# Nanobody design against a Methanomicrobia DUF5678 domain-containing protein

The target was a DUF5678 domain-containing protein from Methanomicrobia.

Target sequence: MEEKTELELRLDDKAFEEMREELTKKYPRKWVTIFRGKVISVGDTYDESARKARQEYGEKPMVTRQVVPKGEEKYWIV

Starting nanobody, numbered sequentially like the target: EVQLVESGGGLVQAGESLRLSCAASGSSSGINMMGWYRQPPGKQREGVAAIDYRGVTVYAESVKGRFAISKANAKNTVYLQMNSLRPEDTAVYYCKVFLLKGDYWGQGTQVTVSS

Predicted complex (target, then binder):
């Protein structure tokens, strides 16, 4: 059964933006992974955070972002 | 296990409104997100709107300003208010609920908008 994941990812990206200020205080410059509205992983790198999330919940649509103040995001290689 | 009951579909004229409901029952504590999807005739299922447990919402561009998603936490129920309906909104509408471990789909409810 095909399942569209765009809404999940867009929602979690927006959830990150609403949590950004609080996360910046709690996990400055760490990488967080958000799944279905919840921060489920924190790591020192993108890969560390994403890998830990995949280990616990499998290959699911998740959002991994660096916790920095708005406008200070660094370019990443996709 | 979570069971979903969708309601509120039907046949309406262009420009009218409908309100869809999706009530979740069973082990429904801990629902992280709820959303509405639709499958127009002869097309793939597409996302319409979603809301998470914090109340954050997103919408497909084609429905922004006309549709509003909301929830009633005490009833584990999500609603889709559909205003200014157009013939292209004709589809089977499906509710989906998301837990951290598990996804559940409703059976779908038909919405038909005639010109």
């Amino acid at each position: 059964m095909e399942e569209k994941t765009e809404l999940e990812l867009r929602l979690d990206d927006k959830a990150f933006e609403e949590m950004r200020e609080e996360l910046t205080k709690k996990y400055p410059r760490k990488w967080v992974t958000i799944f279905r509205g919840k921060v489920i992983s924190v790591g020192d790198t993108y890969d560390e955070s994403a890998r830990k999330a995949r280990q616990e919940y499998g290959e699911k649509p998740m959002v991994t972002r660096q916790v920095v103040p708005k406008g200070e995001e660094k370019y990443w290689i996709v | 296990e979570v069971q979903l009951v969708e309601s509120g579909g039907g046949l309406v004229q262009a420009g009218e409104s409908l309100r869809l409901s999706c009530a979740a029952s069973g082990s429904s504590s801990g629902i992280n997100m709820m959303g509405w999807y639709r499958q127009p005739p002869g097309k793939q299922r597409e996302g319409v709107a979603a809301i998470d447990y914090r109340g954050v919402t997103v919408y497909a561009e084609s429905v922004k300003g006309r549709f509003a998603i909301s929830k009633a936490n005490a009833k584990n129920t999500v609603y889709l208010q559909m205003n200014s309906l157009r013939p292209e909104d004709t589809a089977v509408y499906y509710c989906k609920v998301f837990l951290l471990k598990g996804d559940y789909w409703g059976q779908g409810t038909q919405v038909t908008v005639s010109s």

Nothing was tested at the bench; all structures and effects on binding are model predictions.

## Step 1: T57A/K101P/D103Y

In the starting nanobody, the first baseline, the T57 backbone hydrogen-bonded to target K14, K101 lay against target Y57, and D103 formed a salt bridge with target R36. The variant ranked far lower and had no reliable docked structure. Proline restricts the backbone and may have distorted CDR3, though no replacement was tested alone.

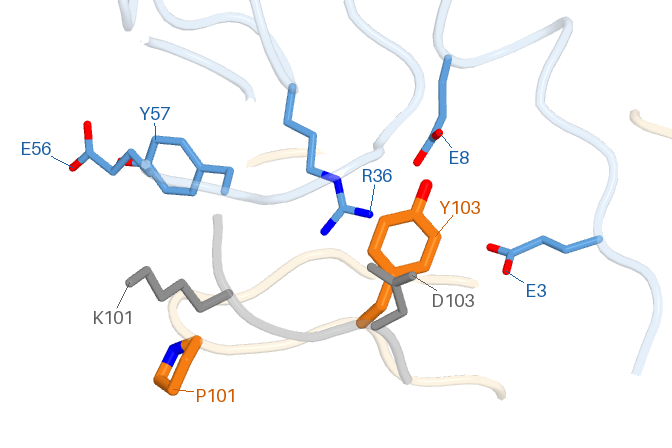
D103Y/K101P overlaid on the baseline pose near target R36, E56 and Y57, with old side chains gray, new ones orange and target residues blue. In every panel, a dashed line is a polar contact in that particular model; the text counts only contacts that most of the models share.

## Step 2: N32D/D52S/Y59N

Binder N32 touched target R36 and hydrogen-bonded to its backbone, D52 sat against target L11, and the Y59 backbone bonded to target R10. The ranking hardly moved. D32 traded its R36 contacts for a salt bridge with target K38, while S52 and N59 kept their predecessors' contacts. A backbone bond needs no particular side chain, which probably explains the tolerance for N59.

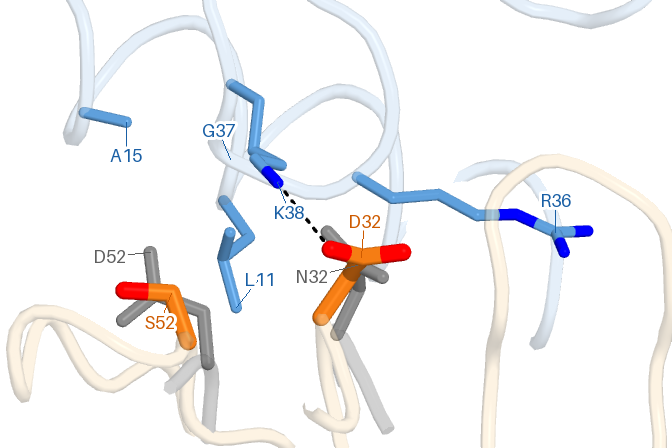
N32D/D52S beside target L11, R36 and K38.

## Step 3: I51L/D52E/L100F

Binder I51 only grazed target L11, D52 rested on it, and L100 packed against target F35 and Y57. This combination ranked far below the baseline, with no dependable binding pose. The larger E52 or F100 may have crowded the interface, or L51 may have shifted CDR2.

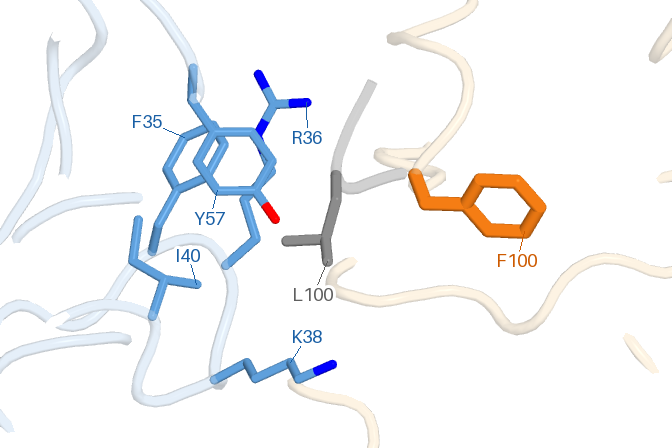
L100F overlaid on the baseline pose near target F35, I40 and Y57.

## Step 4: V56D/L100R

Binder V56 lay among target L11, K14 and E18, and L100 against target F35 and Y57. The pair ranked lower. D56 lost the valine's packing and put a negative charge near target E18, a likely source of repulsion. R100 kept contact with target Y57 and hydrogen-bonded to it, but left F35.

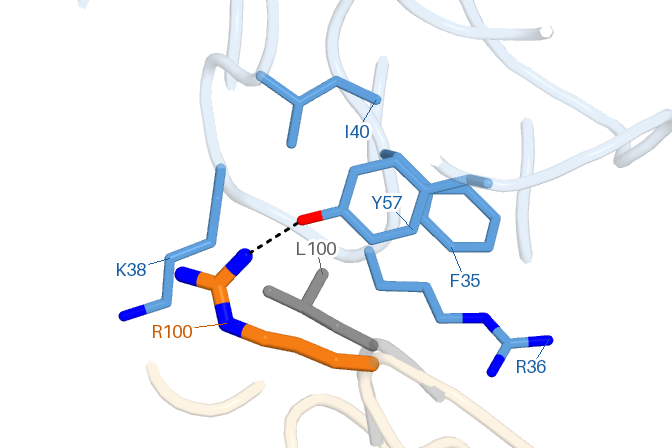
L100R near target F35, K38 and Y57.

## Step 5: Y53W/G102D/D103G

Binder Y53 touched target G37, while G102 made a backbone hydrogen bond and D103 a salt bridge to target R36. The result was level with the baseline. W53 bonded to the target G37 backbone and reached K38, D102 kept the backbone bond, and G103 made no lasting contact. Either the salt bridge mattered little or the gains offset its loss.

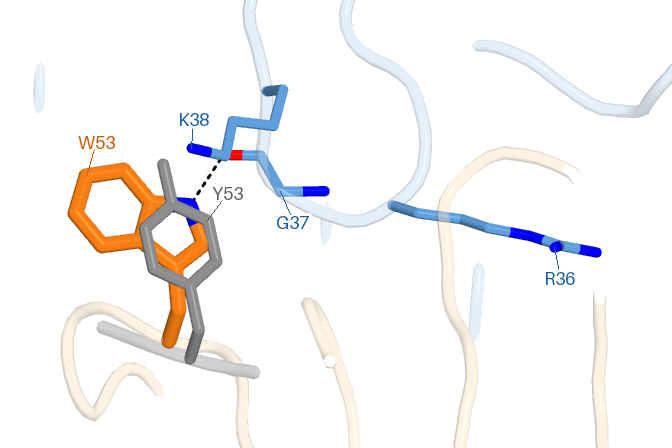
Y53W beside target R36, G37 and K38.

## Step 6: N32G/V58S/Y59F

Binder N32 bonded to the target R36 backbone, V58 nestled among target L7, R10, L11 and K14, and the Y59 backbone bonded to target R10. The variant fell far down the ranking and could not be placed with confidence. A small polar serine seems a poor partner for two leucines, but the other replacements may have contributed.

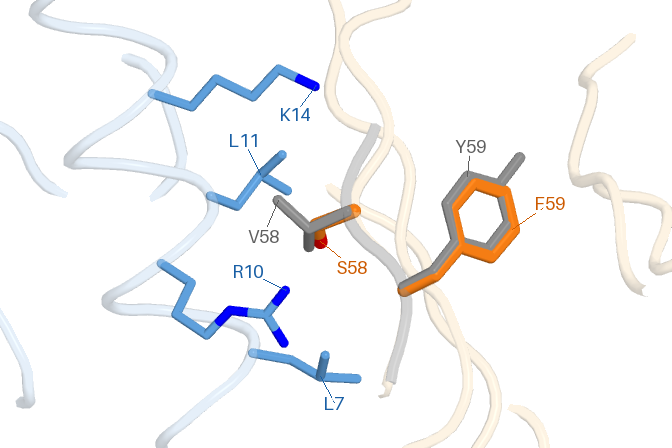
V58S/Y59F overlaid on the baseline pose near target L7, R10, L11 and K14.

## Step 7: V58M/G102Y/D103E

Binder V58 filled that same helical patch, and G102 and D103 both held target R36. These replacements ranked far lower, leaving the pose uncertain. All three added bulk, so crowding against the helix or around the arginine was plausible.

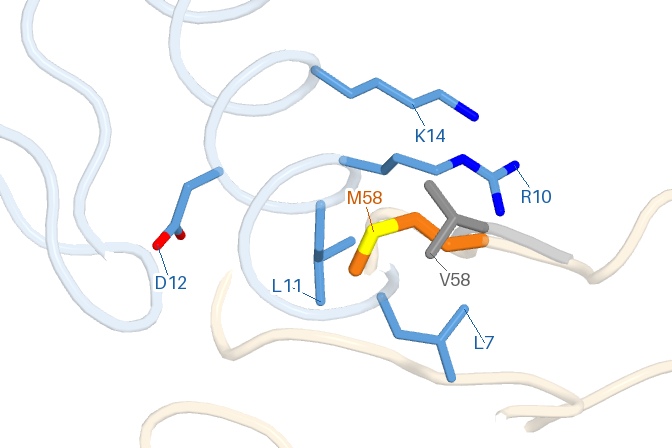
V58M overlaid on the baseline pose near target L7, R10, L11 and K14.

## Step 8: I51F/V56T

Binder I51 brushed target L11, and V56 packed against target L11, K14 and E18. A much lower ranking followed, with no trustworthy complex. Threonine is shaped like valine but is more polar, which may have weakened the packing. Position 51 usually faces a nanobody's core, where phenylalanine could have displaced CDR2.

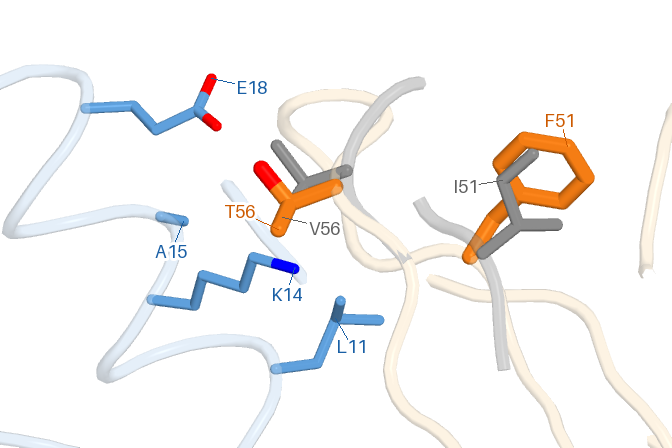
V56T/I51F overlaid on the baseline pose near target L11, K14 and E18.

## Step 9: K101R/D103S

Binder K101 rested on target Y57, and D103 paired with target R36. The variant ranked higher and became the baseline. R101 stayed on target Y57 and added both a salt bridge and a hydrogen bond to target E56, the latter to its backbone. S103 only skimmed R36, while binder N32 and Y53 gained contact with target K38. Arginine's reach and multiple hydrogen-bond donors may have helped, but the two replacements were not separated.

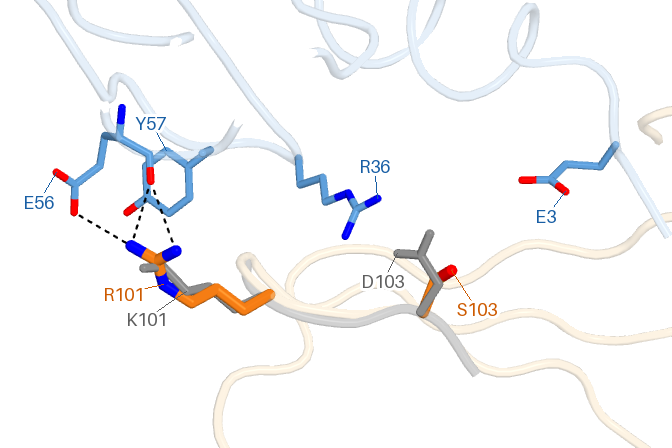
K101R/D103S near target R36, E56 and Y57.

## Step 10: A50M/Y53D/L100D

Binder A50 touched target L7, Y53 lay on target G37 and K38, and L100 on target F35 and Y57. The ranking was essentially unchanged. M50 spread across target L7, E8 and L11, D53 made no steady contact, and D100 swapped aromatic packing for a salt bridge with target K38. Gains and losses may have cancelled.

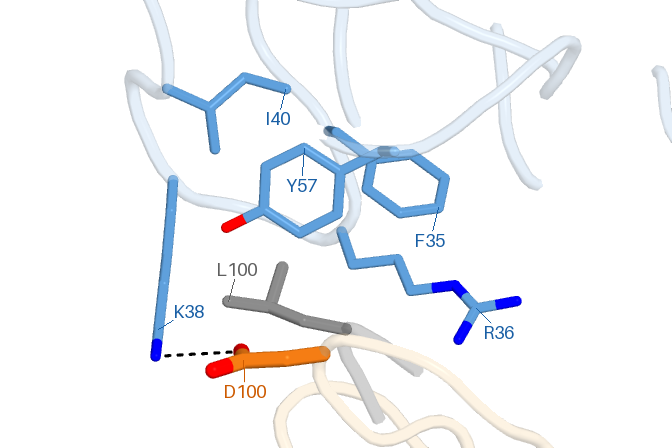
L100D near target F35, K38 and Y57.

## Step 11: N32T/D52S/L99E

Binder N32 packed against target R36 and K38, D52 against target L11, and the L99 backbone bonded to target R36. This set ranked above the baseline and replaced it. T32 hydrogen-bonded to the R36 backbone, while S52 and E99 preserved the earlier contacts. Elsewhere, binder Y37 gained a hydrogen bond to target E8, R54 a salt bridge to target E18, and L100 contact with target I40, although V56 left target L11 and Y53 left target G37.

The interface appeared to have settled differently. Removing a charge beside a leucine made chemical sense, but D52S had also been part of the neutral step 2, so it could not take sole credit.

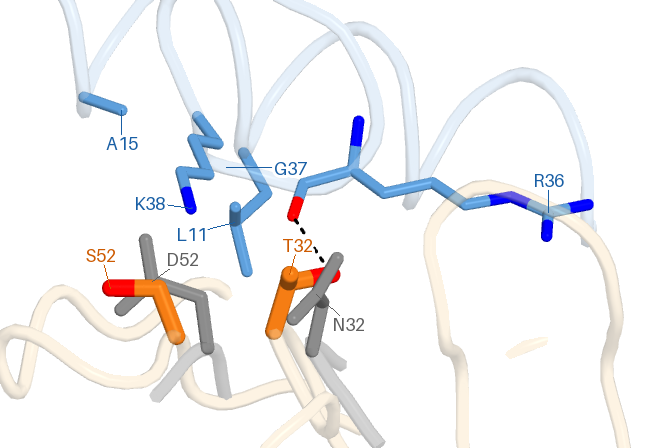
N32T/D52S beside target L11, R36 and K38.

## Step 12: M33V/G55D/G102A

Binder M33 touched target E8, L11 and R36, G55 had no stable contact, and the G102 backbone bonded to target R36. The variant ranked neither higher nor lower. V33 lost E8 but kept the other two, D55 stayed clear of the target, and A102 retained the bond. The contacts that survived were apparently enough.

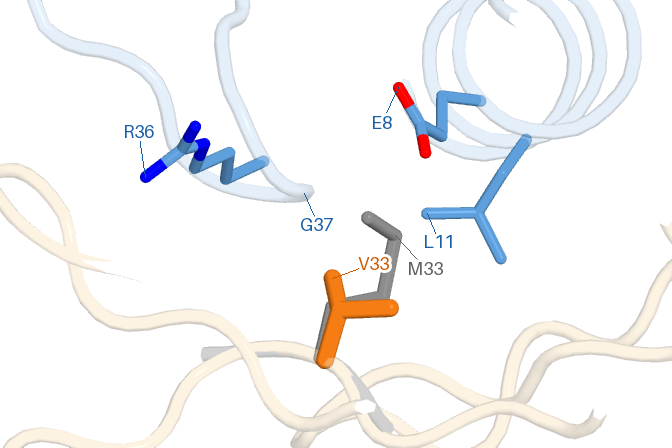
M33V near target E8, L11 and R36.

## Step 13: Y53F/F98V/G102N

Binder Y53 lay on target K38, F98 packed against target E8 and R36, and G102 bonded to R36. The design ranked much lower. F53 and N102 kept their contacts, but V98 no longer reached E8. The salt bridge from binder R54 to target E18 also disappeared, as did L100's contact with target I40. Losing the broad ring at 98 was the likeliest cause, since positions 53 and 102 had accepted other residues.

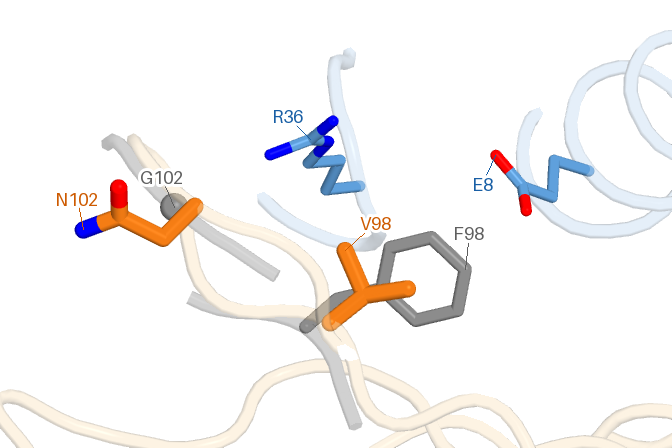
F98V/G102N near target E8 and R36.

## Step 14: M33V/G55D

Binder M33 again started against target E8, L11 and R36, with G55 off the interface. The pair tied with the baseline. V33 gave up only E8, and D55 made no lasting contact. Comparison with step 12 indicated that G102A had little effect in this background.

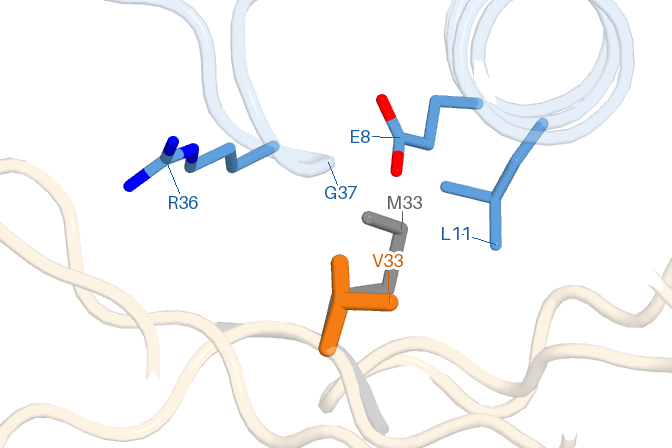
M33V beside target E8, L11 and R36.

## Step 15: T32N/S52P/Y59F

Binder T32 bonded to the target R36 backbone, S52 touched target L11, and the Y59 backbone bonded to target R10. The ranking dropped far lower, and no convincing pose emerged. N32 had been accommodated before, so proline distorting CDR2 seemed more likely. Y59F, shared with step 6, could not be excluded.

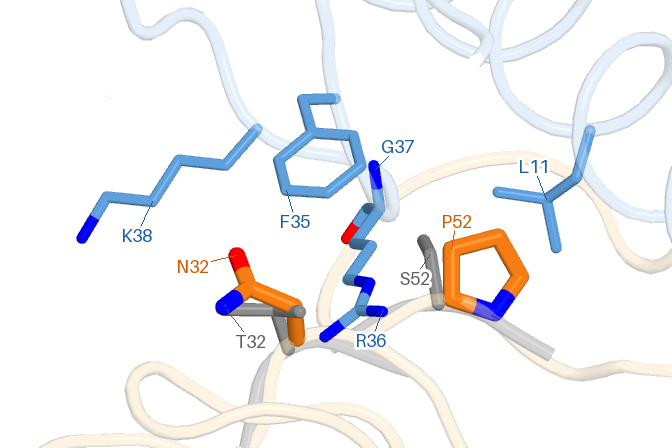
T32N/S52P overlaid on the baseline pose near target L11 and R36.

## Step 16: R54H/V56N

Binder R54 formed salt bridges with target E18 and E22 and lay on M19, while V56 packed against target K14, A15 and E18. Together the replacements ranked far lower. H54 made no persistent contact, and N56 kept K14 and hydrogen-bonded to E18 but lost A15. Shorter and mostly uncharged, histidine probably could not replace arginine at this acidic patch, though the polar N56 may have shared the blame.

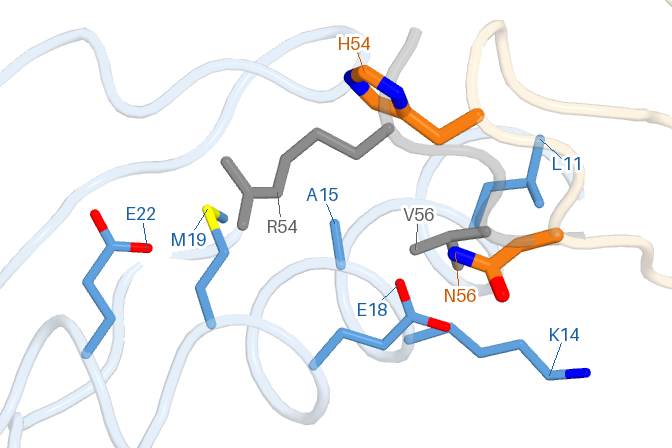
V56N/R54H near target K14, A15, E18, M19 and E22.

## Step 17: E99L/R101K/G102A

The backbones of binder E99 and G102 bonded to target R36, and R101 engaged target E56 and Y57. The variant held roughly the baseline's rank. Both backbone bonds survived, and K101 kept the E56 salt bridge and Y57 packing without the hydrogen bond to the E56 backbone. This suggested that neither E99 nor R101 was essential to the earlier gains.

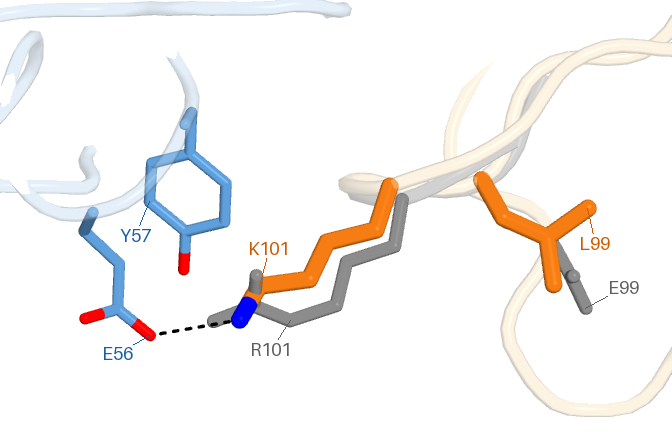
R101K/E99L near target E56 and Y57.

## Step 18: R101H/S103Y

Binder R101 paired with target E56 and rested on Y57, while S103 scarcely met target R36. No real difference in rank resulted. H101 kept only the Y57 contact, and Y103 remained marginal. The E56 salt bridge therefore looked dispensable, and the contacts left the gain in step 9 unexplained.

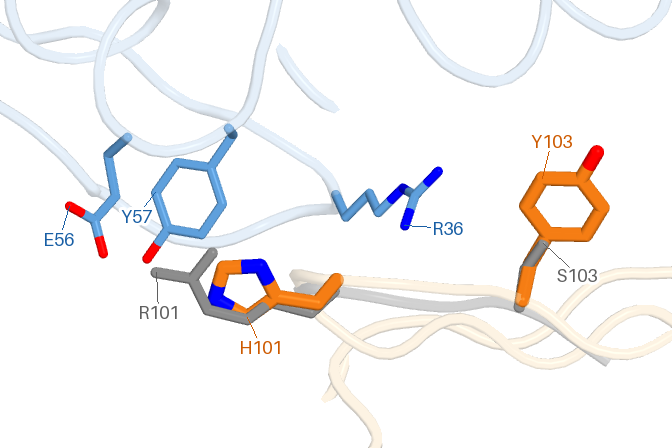
R101H/S103Y near target R36, E56 and Y57.

## Step 19: I51Q/Y53R/F98L

Binder I51 grazed target L11, Y53 lay on target K38, and F98 packed against target E8 and R36. The variant ranked far beneath the baseline and lacked a credible pose. A polar residue at 51, a positive charge beside K38 and the missing ring at 98 were all plausible causes.

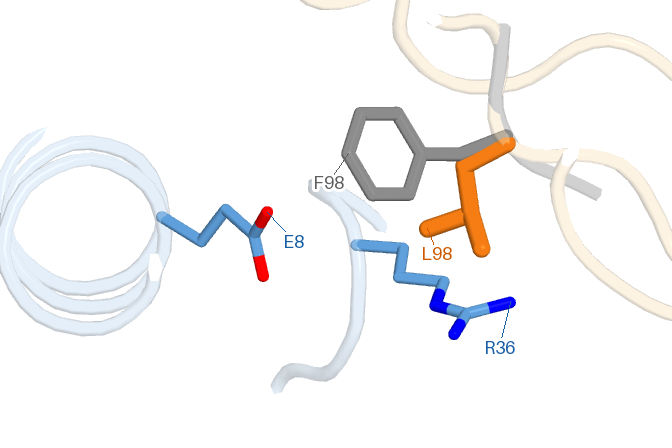
F98L overlaid on the baseline pose near target E8 and R36.

## Final design: N32T/D52S/L99E/K101R/D103S

The best design came from step 11 and included the replacements from step 9. It ranked far higher than the starting nanobody, with a confidently predicted interface.

Final sequence: EVQLVESGGGLVQAGESLRLSCAASGSSSGITMMGWYRQPPGKQREGVAAISYRGVTVYAESVKGRFAISKANAKNTVYLQMNSLRPEDTAVYYCKVFELRGSYWGQGTQVTVSS

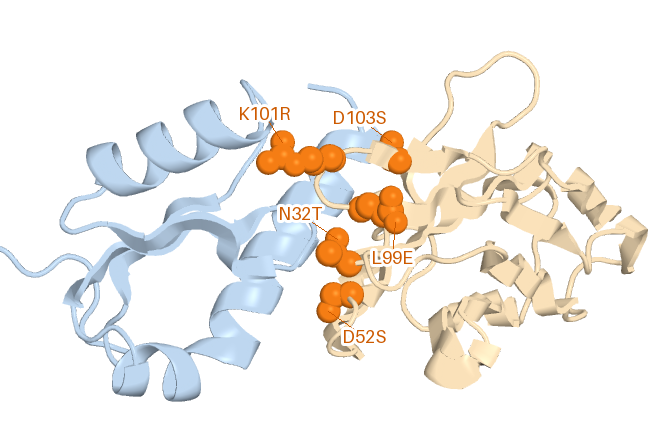
The final complex, with the target pale blue, the binder pale orange and side chains that differ from the start as orange spheres.

## What the target wants from a binder

The predictions favored compact nonpolar side chains against the target helix carrying L7, L11, K14 and A15, particularly binder V56 and V58. They also favored a long positive residue, binder R54, at target E18 and E22. Target R36 was held by hydrogen bonds from binder T32 and the backbones of positions 99 and 102, with the aromatic F98 packed against it and target E8. Binder L100 and R101 covered target Y57, although both positions accepted other chemistry.

Every variant that changed binder I51, V56, V58 or F98 ranked lower, as did the one that changed R54. These replacements always came with others, so the individual assignments remain inferences. Binder positions 33, 55, 99 and 103 were more forgiving, and the salt bridges to target R36 and E56 appeared optional. The predictions argued against an acid at binder 56 beside target E18, prolines at 52 or 101, and loss of the ring at 98.